Nanobody mutations at the interface with a halobacterial twin-arginine translocation signal domain-containing protein

The nanobody covers a face of β-strands, bordered by loops and a helical patch, on a twin-arginine translocation signal domain-containing protein from Halobacteria. All structures and binding outcomes here are computed, not measured.

Target sequence: MNRRDALEGLAVAGSVALAGCASGRFGSGTVLGRVEIINSSFVSNRIRLMIERGDETLLDRRIELSALDAGDAGASVIVEPSWSARRAQYTVRALHVGDDGDRESSGREYTFTRDDYTTYYGDDHEDPGCVAAVVTVGSRSETENGPIGIGPTYVDTPCG

Starting nanobody: QVQLVESGGGVVQPGRSLRLSCAASGFTIRKYLMGWYRQAPGKQRELVASIMPINDWIYYADSVKGRFTISRDNSKNTMYLQMNSLKPEDTAVYYCAKLAVSSSSKASVVWGQGTQVTVSS

In silico complex, binder last:
Amino acid sequence: MNRRDALEGLAVAGSVALAGCASGRFGSGTVLGRVEIINSSFVSNRIRLMIERGDETLLDRRIELSALDAGDAGASVIVEPSWSARRAQYTVRALHVGDDGDRESSGREYTFTRDDYTTYYGDDHEDPGCVAAVVTVGSRSETENGPIGIGPTYVDTPCG
Amino acid sequence: QVQLVESGGGVVQPGRSLRLSCAASGFTIRKYLMGWYRQAPGKQRELVASIMPINDWIYYADSVKGRFTISRDNSKNTMYLQMNSLKPEDTAVYYCAKLAVSSSSKASVVWGQGTQVTVSS
Repeated sequence: MNRRDALEGLAVAGSVALAGCASGRFGSGTVLGRVEIINSSFVSNRIRLMIERGDETLLDRRIELSALDAGDAGASVIVEPSWSARRAQYTVRALHVGDDGDRESSGREYTFTRDDYTTYYGDDHEDPGCVAAVVTVGSRSETENGPIGIGPTYVDTPCG
Repeated sequence: QVQLVESGGGVVQPGRSLRLSCAASGFTIRKYLMGWYRQAPGKQRELVASIMPINDWIYYADSVKGRFTISRDNSKNTMYLQMNSLKPEDTAVYYCAKLAVSSSSKASVVWGQGTQVTVSS
């Protein structure tokens, strides 16, 4: 099980980026739009999704994900923003539910910055004002939960 | 229309290499979660490798780690799977997939047609 090491590594990187955010025409931070969660495996999974803005918890939710080929039962979930559209440092964290002893030890986190937005949309695209995120859960082994990936992604309406 | 076309499969001897290609049309491959899956005869389809949009985080199944490499060429809108040190158990139809989430709550996976890889003496 991924325990303290994952938590320790994940928690550190994002906080420092706030102080180093780019200035200029894009400003610091970004607006986090919708979060898409995708089970990329053929085994059902349950995760805990947490979203923080600075030190504020915006969302803490359990998400059930059906196997990718289970028909219409939702191998993916879209989480629409319930928070105000404010430029800030947003951190998305996802953990496997029922991980032994420590929900944060087997998870992943990603802190979104203005660079994620500008790299993805560029100057040539209409600016939707926010960045969307994708969370993916991969195949598991007999002894370990599948790895979780988190990063920016393209959607037509990222701001919800 | 979104389409994925795999190519590069074939019959090879154990220990040899193949490179699969997945040419995408109707969308920009860099923007989406992409994966390679395979299905051996009589088996369930399984995830082999996937690559995140933007930050290029990569997943590999344990059975292929160190032997297979996923990559993409954004200028050609094409994803690749380099398969080295092939074994008979790698015999399967290989599919590329766009793992995009639809605007509904249902999974929205676009599959290619598949390309056969056969590893035998």

Numbering is sequential along each chain, not by an antibody scheme, and all mutations are in the binder. Initially, CDR1 meets target Tyr120 and Tyr154, CDR2 lies along target Pro147 to Thr153, CDR3 reaches target Ala75 to Ile78, and the framework covers target Phe42.

Trial 1, p.Pro53Thr in CDR2 with p.Ser105Ile in CDR3, is predicted to bind more weakly than the start. Pro53 rests against target Val134 and Thr153, whereas threonine finds no lasting partner. Ile105 only grazes target Ile78, offering little in return.

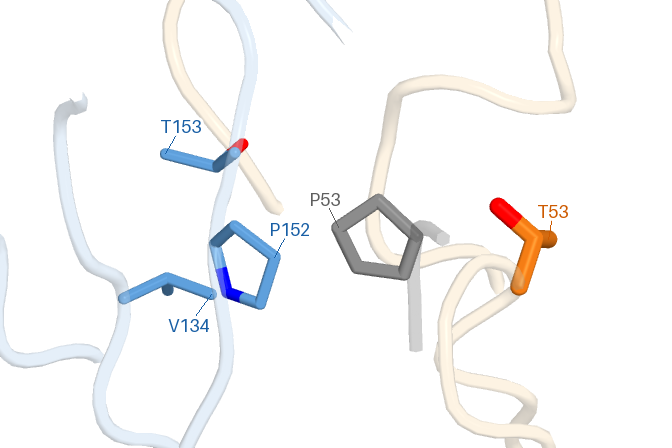
Binder p.Pro53Thr, with the old side chain gray, the new one orange, and target Val134, Pro152 and Thr153 blue. Dashes in these pictures mark polar contacts in a single prediction; the text follows the consensus of the predictions, so the two can differ.

Trial 2 combines p.Pro53Lys, p.Ser104Val and p.Ser105Leu, and the modelled interface deteriorates sharply. Lys53 trades the proline's partners for target Thr119 and Tyr120, and binder Met52 loses target Gly149 and Ile150. The new CDR3 side chains engage little or nothing. Proline's rigid ring may help position CDR2.

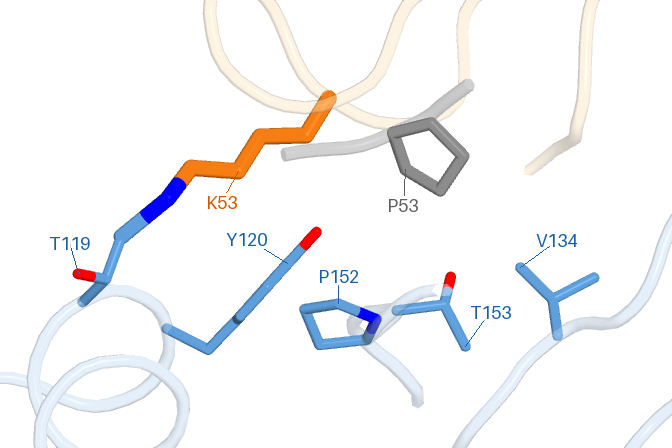
Binder p.Pro53Lys with target Thr119, Tyr120, Val134 and Thr153.

Trial 3, p.Leu99Trp and p.Val101Tyr in CDR3, is disfavored by the calculation. Trp99 makes fuller contact with target Ile38, but Tyr101 leaves the valine's site around target Glu36 and Ile78 for Arg34, Ala132 and Val155. Binder Pro53 and Trp111 also lose contacts, suggesting that the added bulk shifts the nanobody.

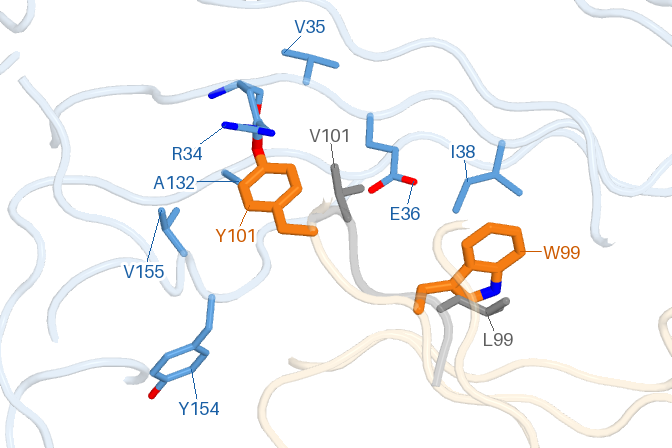
Binder p.Leu99Trp and p.Val101Tyr near target Arg34, Ile38 and Val155, with the old binder laid onto the new pose.

With p.Arg30Gln, p.Trp57Tyr and p.Ala107Gly, trial 4 is less likely to bind, by the model. In CDR2, the smaller ring of Tyr57 keeps target Arg108, Ile148 and Gly149 but misses Pro147. Gly107 loses alanine's contact with target Ala75 and its backbone hydrogen bond to Ser76. Gln30 gives up only marginal CDR1 contacts.

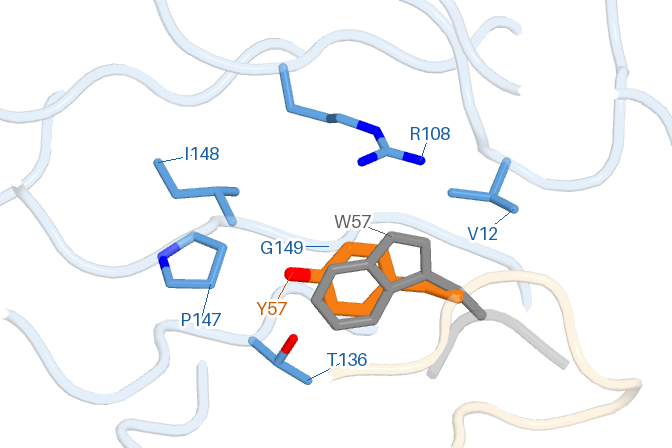
Binder p.Trp57Tyr with target Arg108 and Pro147 to Gly149.

Trial 5, p.Lys31Arg in CDR1 with p.Val101Ala, is predicted to bind more tightly and replaces the start as the running best. Arg31 keeps target His125 and Tyr154 but loses Tyr120, while Ala101 retains only target Glu36 and Ile78. Binder Ser102 and Ser105 gain backbone hydrogen bonds to target Ser76 and Gly74, respectively, although binder Ala107 loses its own. CDR3 may settle better, but neither mutation is tested alone.

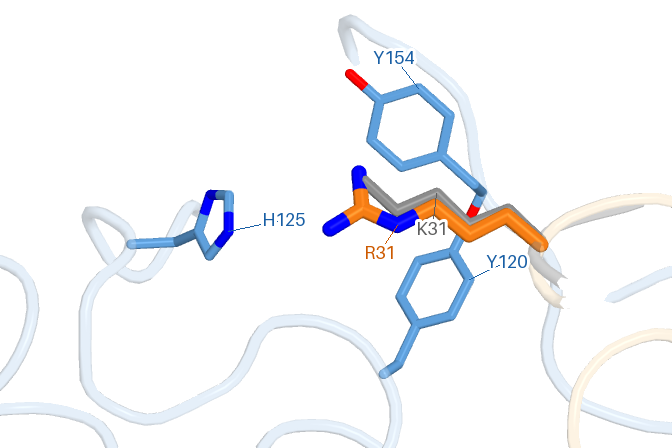
Binder p.Lys31Arg with target Tyr120, His125 and Tyr154.

Trial 6 adds p.Leu33His in CDR1 and p.Asn55Thr in CDR2 to that design, and the modelled interface deteriorates. Leu33 touches target Ile38 and Thr136, while histidine keeps only Thr136, perhaps because a polar ring suits the isoleucine poorly. Thr55 sits closer than asparagine to target Tyr110 and Pro152.

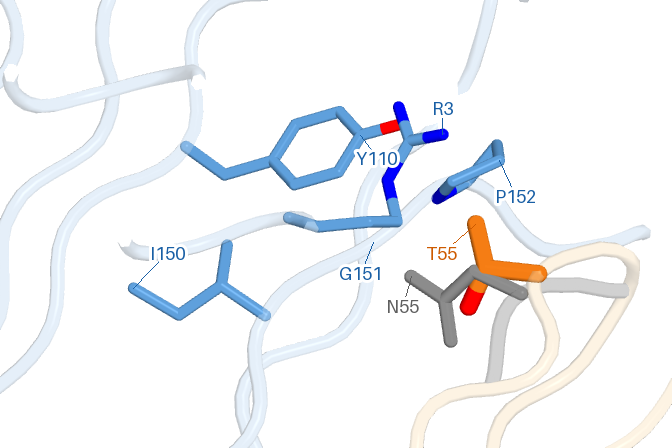
Binder p.Asn55Thr with target Tyr110 and Ile150 to Pro152.

Trial 7 changes CDR3 with p.Ser102Thr, p.Ser105Lys and p.Ala107Glu, and is predicted to bind more weakly. The serines' backbone hydrogen bonds to target Gly74 through Ser76 disappear, and Glu107 loses alanine's contact with target Ala75. Neighboring binder residues find new bonds, but long, charged side chains seem to fit this close backbone pairing badly.

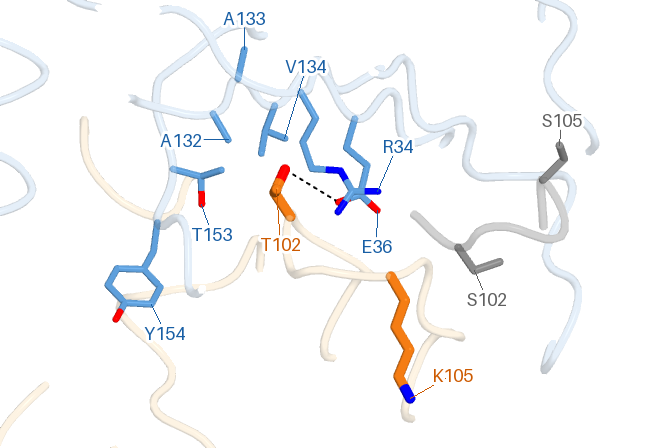
Binder p.Ser102Thr and p.Ser105Lys with target Arg34, Glu36 and Tyr154, the old binder laid onto the new pose.

Trial 8, carrying p.Ile54Gly, p.Ser105Gly and p.Ala107Val, is favored by the calculation and becomes the running best. In CDR2, Gly54 exchanges a contact with target Tyr120 for a backbone hydrogen bond to Pro152. Gly105 preserves the backbone pairing, and Val107 extends beyond target Ala75 to Ile38, Leu68 and Ser76, plausibly filling a hydrophobic space. Binder Arg31 gains a salt bridge to target Glu126. The mutations' contributions cannot be separated.

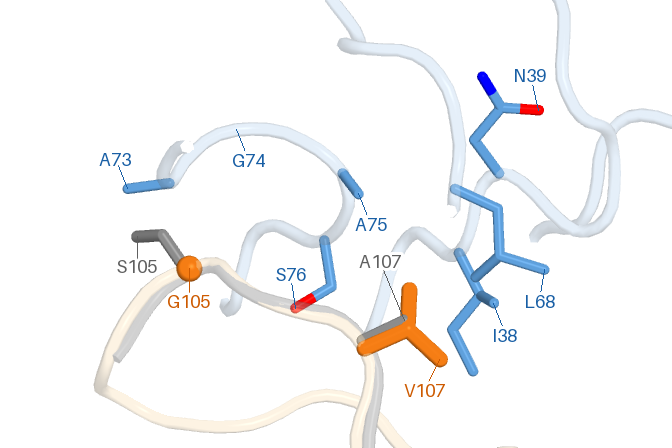
Binder p.Ser105Gly and p.Ala107Val with target Ile38, Leu68 and Gly74 to Ser76.

Trial 9, p.Met52Leu with p.Asn55Thr, leaves predicted binding about unchanged and is not carried forward. Leu52 keeps target Gly149 and Ile150 but loses Val134 and Gly151. Thr55 swaps a hydrogen bond to target Ile150 for contact with Pro152. Since threonine is tolerated here, His33 looks the likelier problem in trial 6.

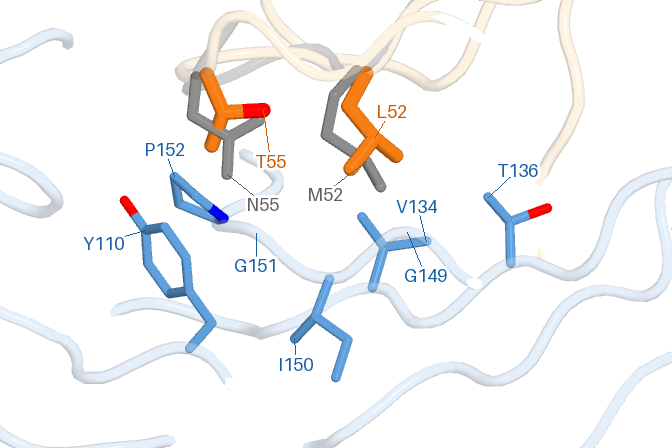
Binder p.Met52Leu and p.Asn55Thr with target Tyr110, Val134 and Gly149 to Pro152.

Trial 10, p.Tyr32His in CDR1 with p.Tyr59Val in CDR2, is less likely to bind, by the model. His32 loses target Val155. Val59 still meets target Pro147, but without tyrosine's reach and hydroxyl it misses target Gly138 and the hydrogen bond to the Ser139 backbone. Either loss could matter.

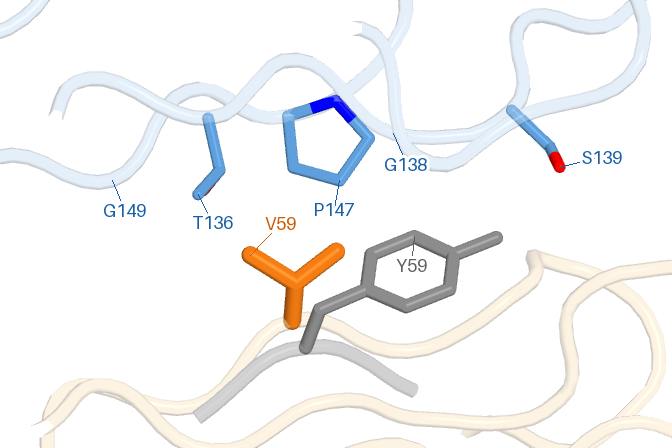
Binder p.Tyr59Val with target Gly138, Ser139 and Pro147.

In trial 11, p.Arg30Asn, p.Asn55Thr and p.Ser108Asp leave the modelled interface about as good as before, and the running best stands. Binder positions 30 and 108 hardly engage the target, which may explain their tolerance. Thr55 keeps target Tyr110, though hydrogen bonds from binder positions 54 and 55 disappear.

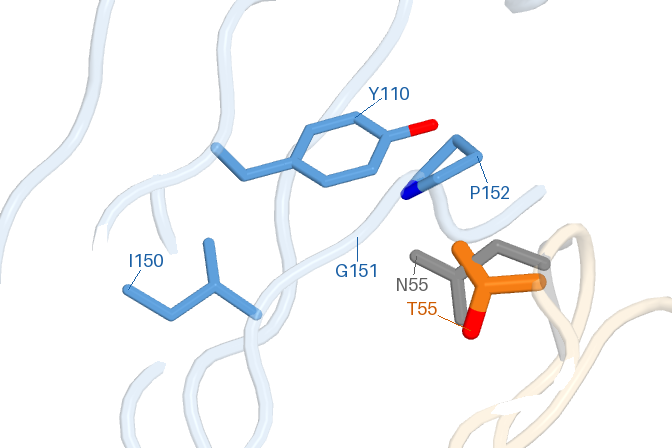
Binder p.Asn55Thr beside target Tyr110, Ile150 and Pro152.

Trial 12, with p.Trp57Tyr, p.Ala100Trp and p.Ala101Tyr, is strongly disfavored by the calculation. Tyr57 loses target Thr136, Pro147 and the hydrogen bond to the Ile148 backbone. Trp100 still only brushes target Ile38, while Tyr101 adds target Arg34. Binder Arg31 loses its bridge to target Glu126. Both the smaller CDR2 ring and a crowded CDR3 may contribute.

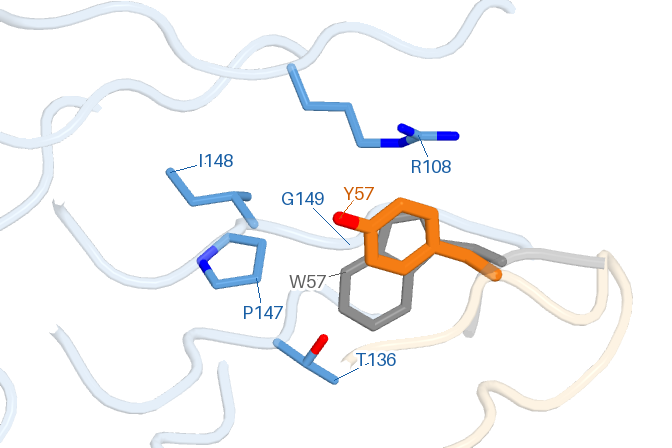
Binder p.Trp57Tyr with target Arg108, Thr136, Pro147 and Ile148.

Trial 13 introduces p.Pro53Ser, p.Trp57Asp and p.Lys106His, and is predicted to bind much more weakly. Asp57 forms a salt bridge with target Arg108 but surrenders tryptophan's broad footprint. Ser53 trades proline's contacts for a hydrogen bond to target Pro152, and His106 in CDR3 drops the bonds to target Gly71 and Ser76. The new polar links apparently cannot replace what is lost.

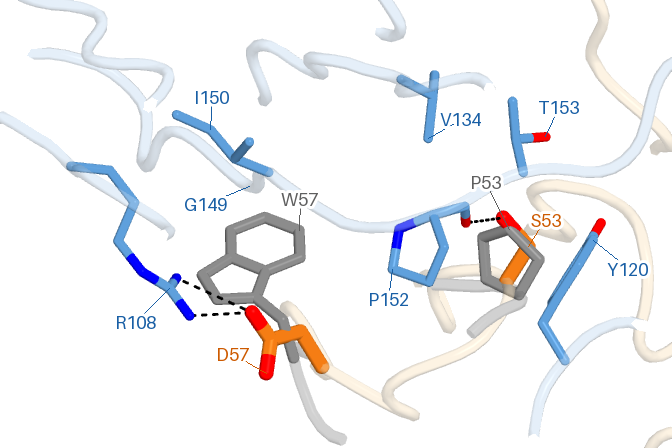
Binder p.Trp57Asp and p.Pro53Ser with target Arg108, Val134 and Pro152.

With p.Arg31Ile, p.Leu99Met and p.Lys106Leu in trial 14, the modelled interface deteriorates. Ile31 still lies against target Tyr120 and Tyr154 but cannot form arginine's salt bridges to Glu126 and Asp156. Leu106 loses target Gly71 and Asp72, and position 99 goes from marginal contact to none. Removing positive charges beside acidic loops is a plausible cause.

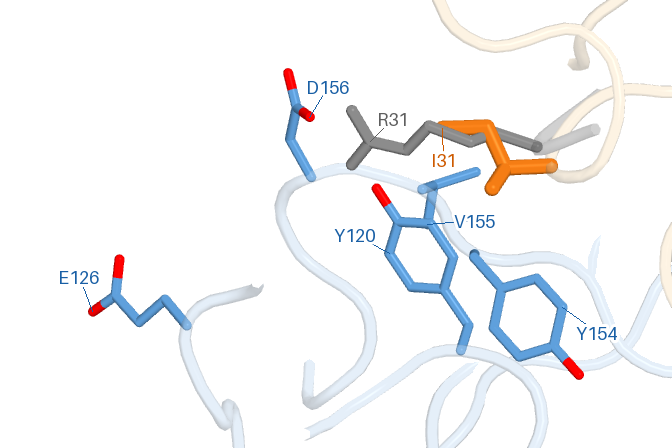
Binder p.Arg31Ile with target Tyr120, Glu126, Tyr154 and Asp156.

Trial 15, p.Arg31Lys with p.Met52Leu, is predicted to bind about as tightly as the running best and is not kept. Lys31 retains the target tyrosines and the bridge to Asp156, though not Glu126, and Leu52 behaves as in trial 9. Either long, positive side chain appears adequate at position 31.

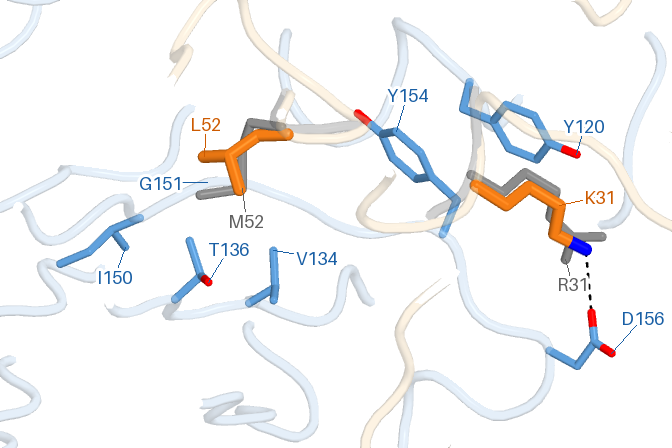
Binder p.Arg31Lys and p.Met52Leu with target Tyr120, Ile150, Tyr154 and Asp156.

Trial 16, combining p.Gly54Asp, p.Leu99Pro and p.Val107Met, is far less likely to bind, by the model. Asp54 bonds to target Tyr120 instead of Pro152, and CDR1 loses target Glu126 and Val155. Met107 keeps valine's partners and adds target Asn39, while Pro99 remains peripheral. The contacts hardly explain so large a drop, though removing glycine or inserting proline could strain the loops.

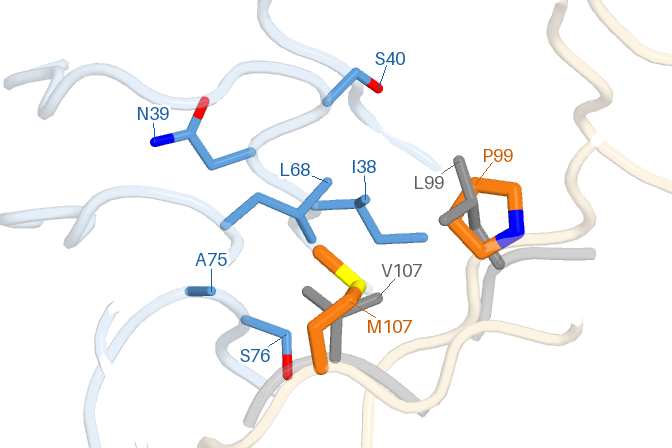
Binder p.Val107Met and p.Leu99Pro with target Ile38, Asn39, Leu68 and Ala75.

Trial 17, p.Tyr32His with p.Gly105Ser, is disfavored by the calculation. His32 again loses target Val155, and Ser105 keeps backbone bonds to target Ala75 and Ser76 but not Gly74. Serine does bond to Gly74 in trial 5, so its effect may depend on context. The repeated setback casts suspicion on His32 without isolating it.

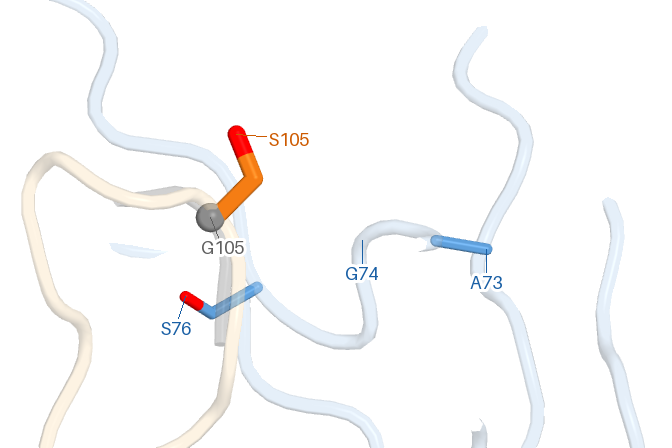
Binder p.Gly105Ser with target Ala73, Gly74 and Ser76.

Trial 18, with p.Arg30Gly, p.Asn55Gly and p.Asp56Ser, is predicted to bind more weakly. Gly55 loses target Tyr110, which both asparagine and threonine reach, and the hydrogen bond to Ile150. Positions 30 and 56 make little contact before or after, but binder Arg31 loses its salt bridges, possibly because the adjacent glycine loosens CDR1.

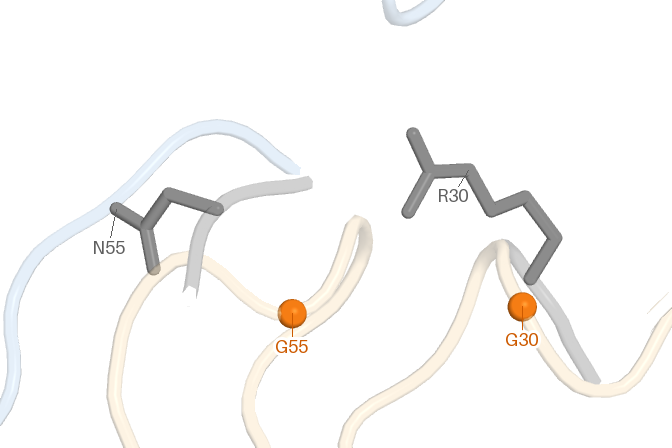
Binder p.Asn55Gly and p.Arg30Gly, with the old binder laid onto the new pose and no target residue near enough to draw.

The overall best is the trial 8 design, carrying p.Lys31Arg, p.Ile54Gly, p.Val101Ala, p.Ser105Gly and p.Ala107Val. The calculation strongly favors it over the start, and its interface is predicted with confidence.

Final nanobody: QVQLVESGGGVVQPGRSLRLSCAASGFTIRRYLMGWYRQAPGKQRELVASIMPGNDWIYYADSVKGRFTISRDNSKNTMYLQMNSLKPEDTAVYYCAKLAASSSGKVSVVWGQGTQVTVSS

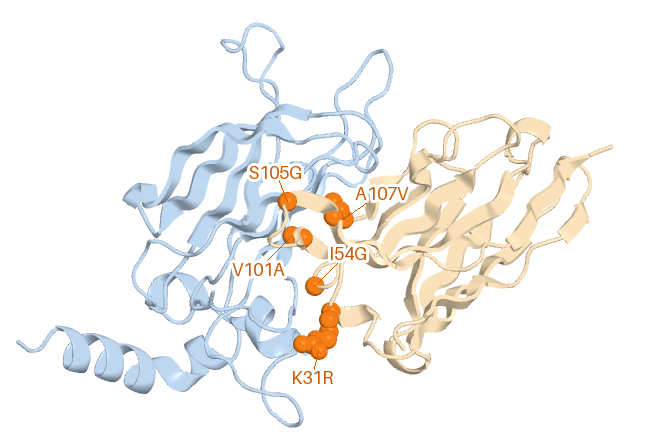
The final complex, with the target pale blue, the binder pale orange, and side chains that differ from the start as orange spheres.

Against this target, the predictions favor a CDR1 with arginine or lysine at 31, lying against target Tyr120 and Tyr154 and reaching the nearby acidic residues, followed by Tyr32 and Leu33. In CDR2 they favor Pro53, Gly54 beside the target backbone, and the broad rings of Trp57 and Tyr59 around target Pro147. Methionine or leucine serves at 52, and asparagine or threonine at 55. Framework Tyr37 and Arg45 cover target Phe42 but are never varied.

In CDR3, the predictions favor small residues at 101 and 105, backbone pairing with target Gly74 to Ser76, lysine at 106 beside target Asp72, and valine at 107 against target Ile38 and Leu68. Because mutations come in groups, each preference is an inference. On that basis, the changes to avoid are bulky aromatics at binder positions 99 to 101, charges at 105 and 107, histidine at 32 or 33, loss of positive charge at 31 and 106, and replacement of Pro53 or Trp57.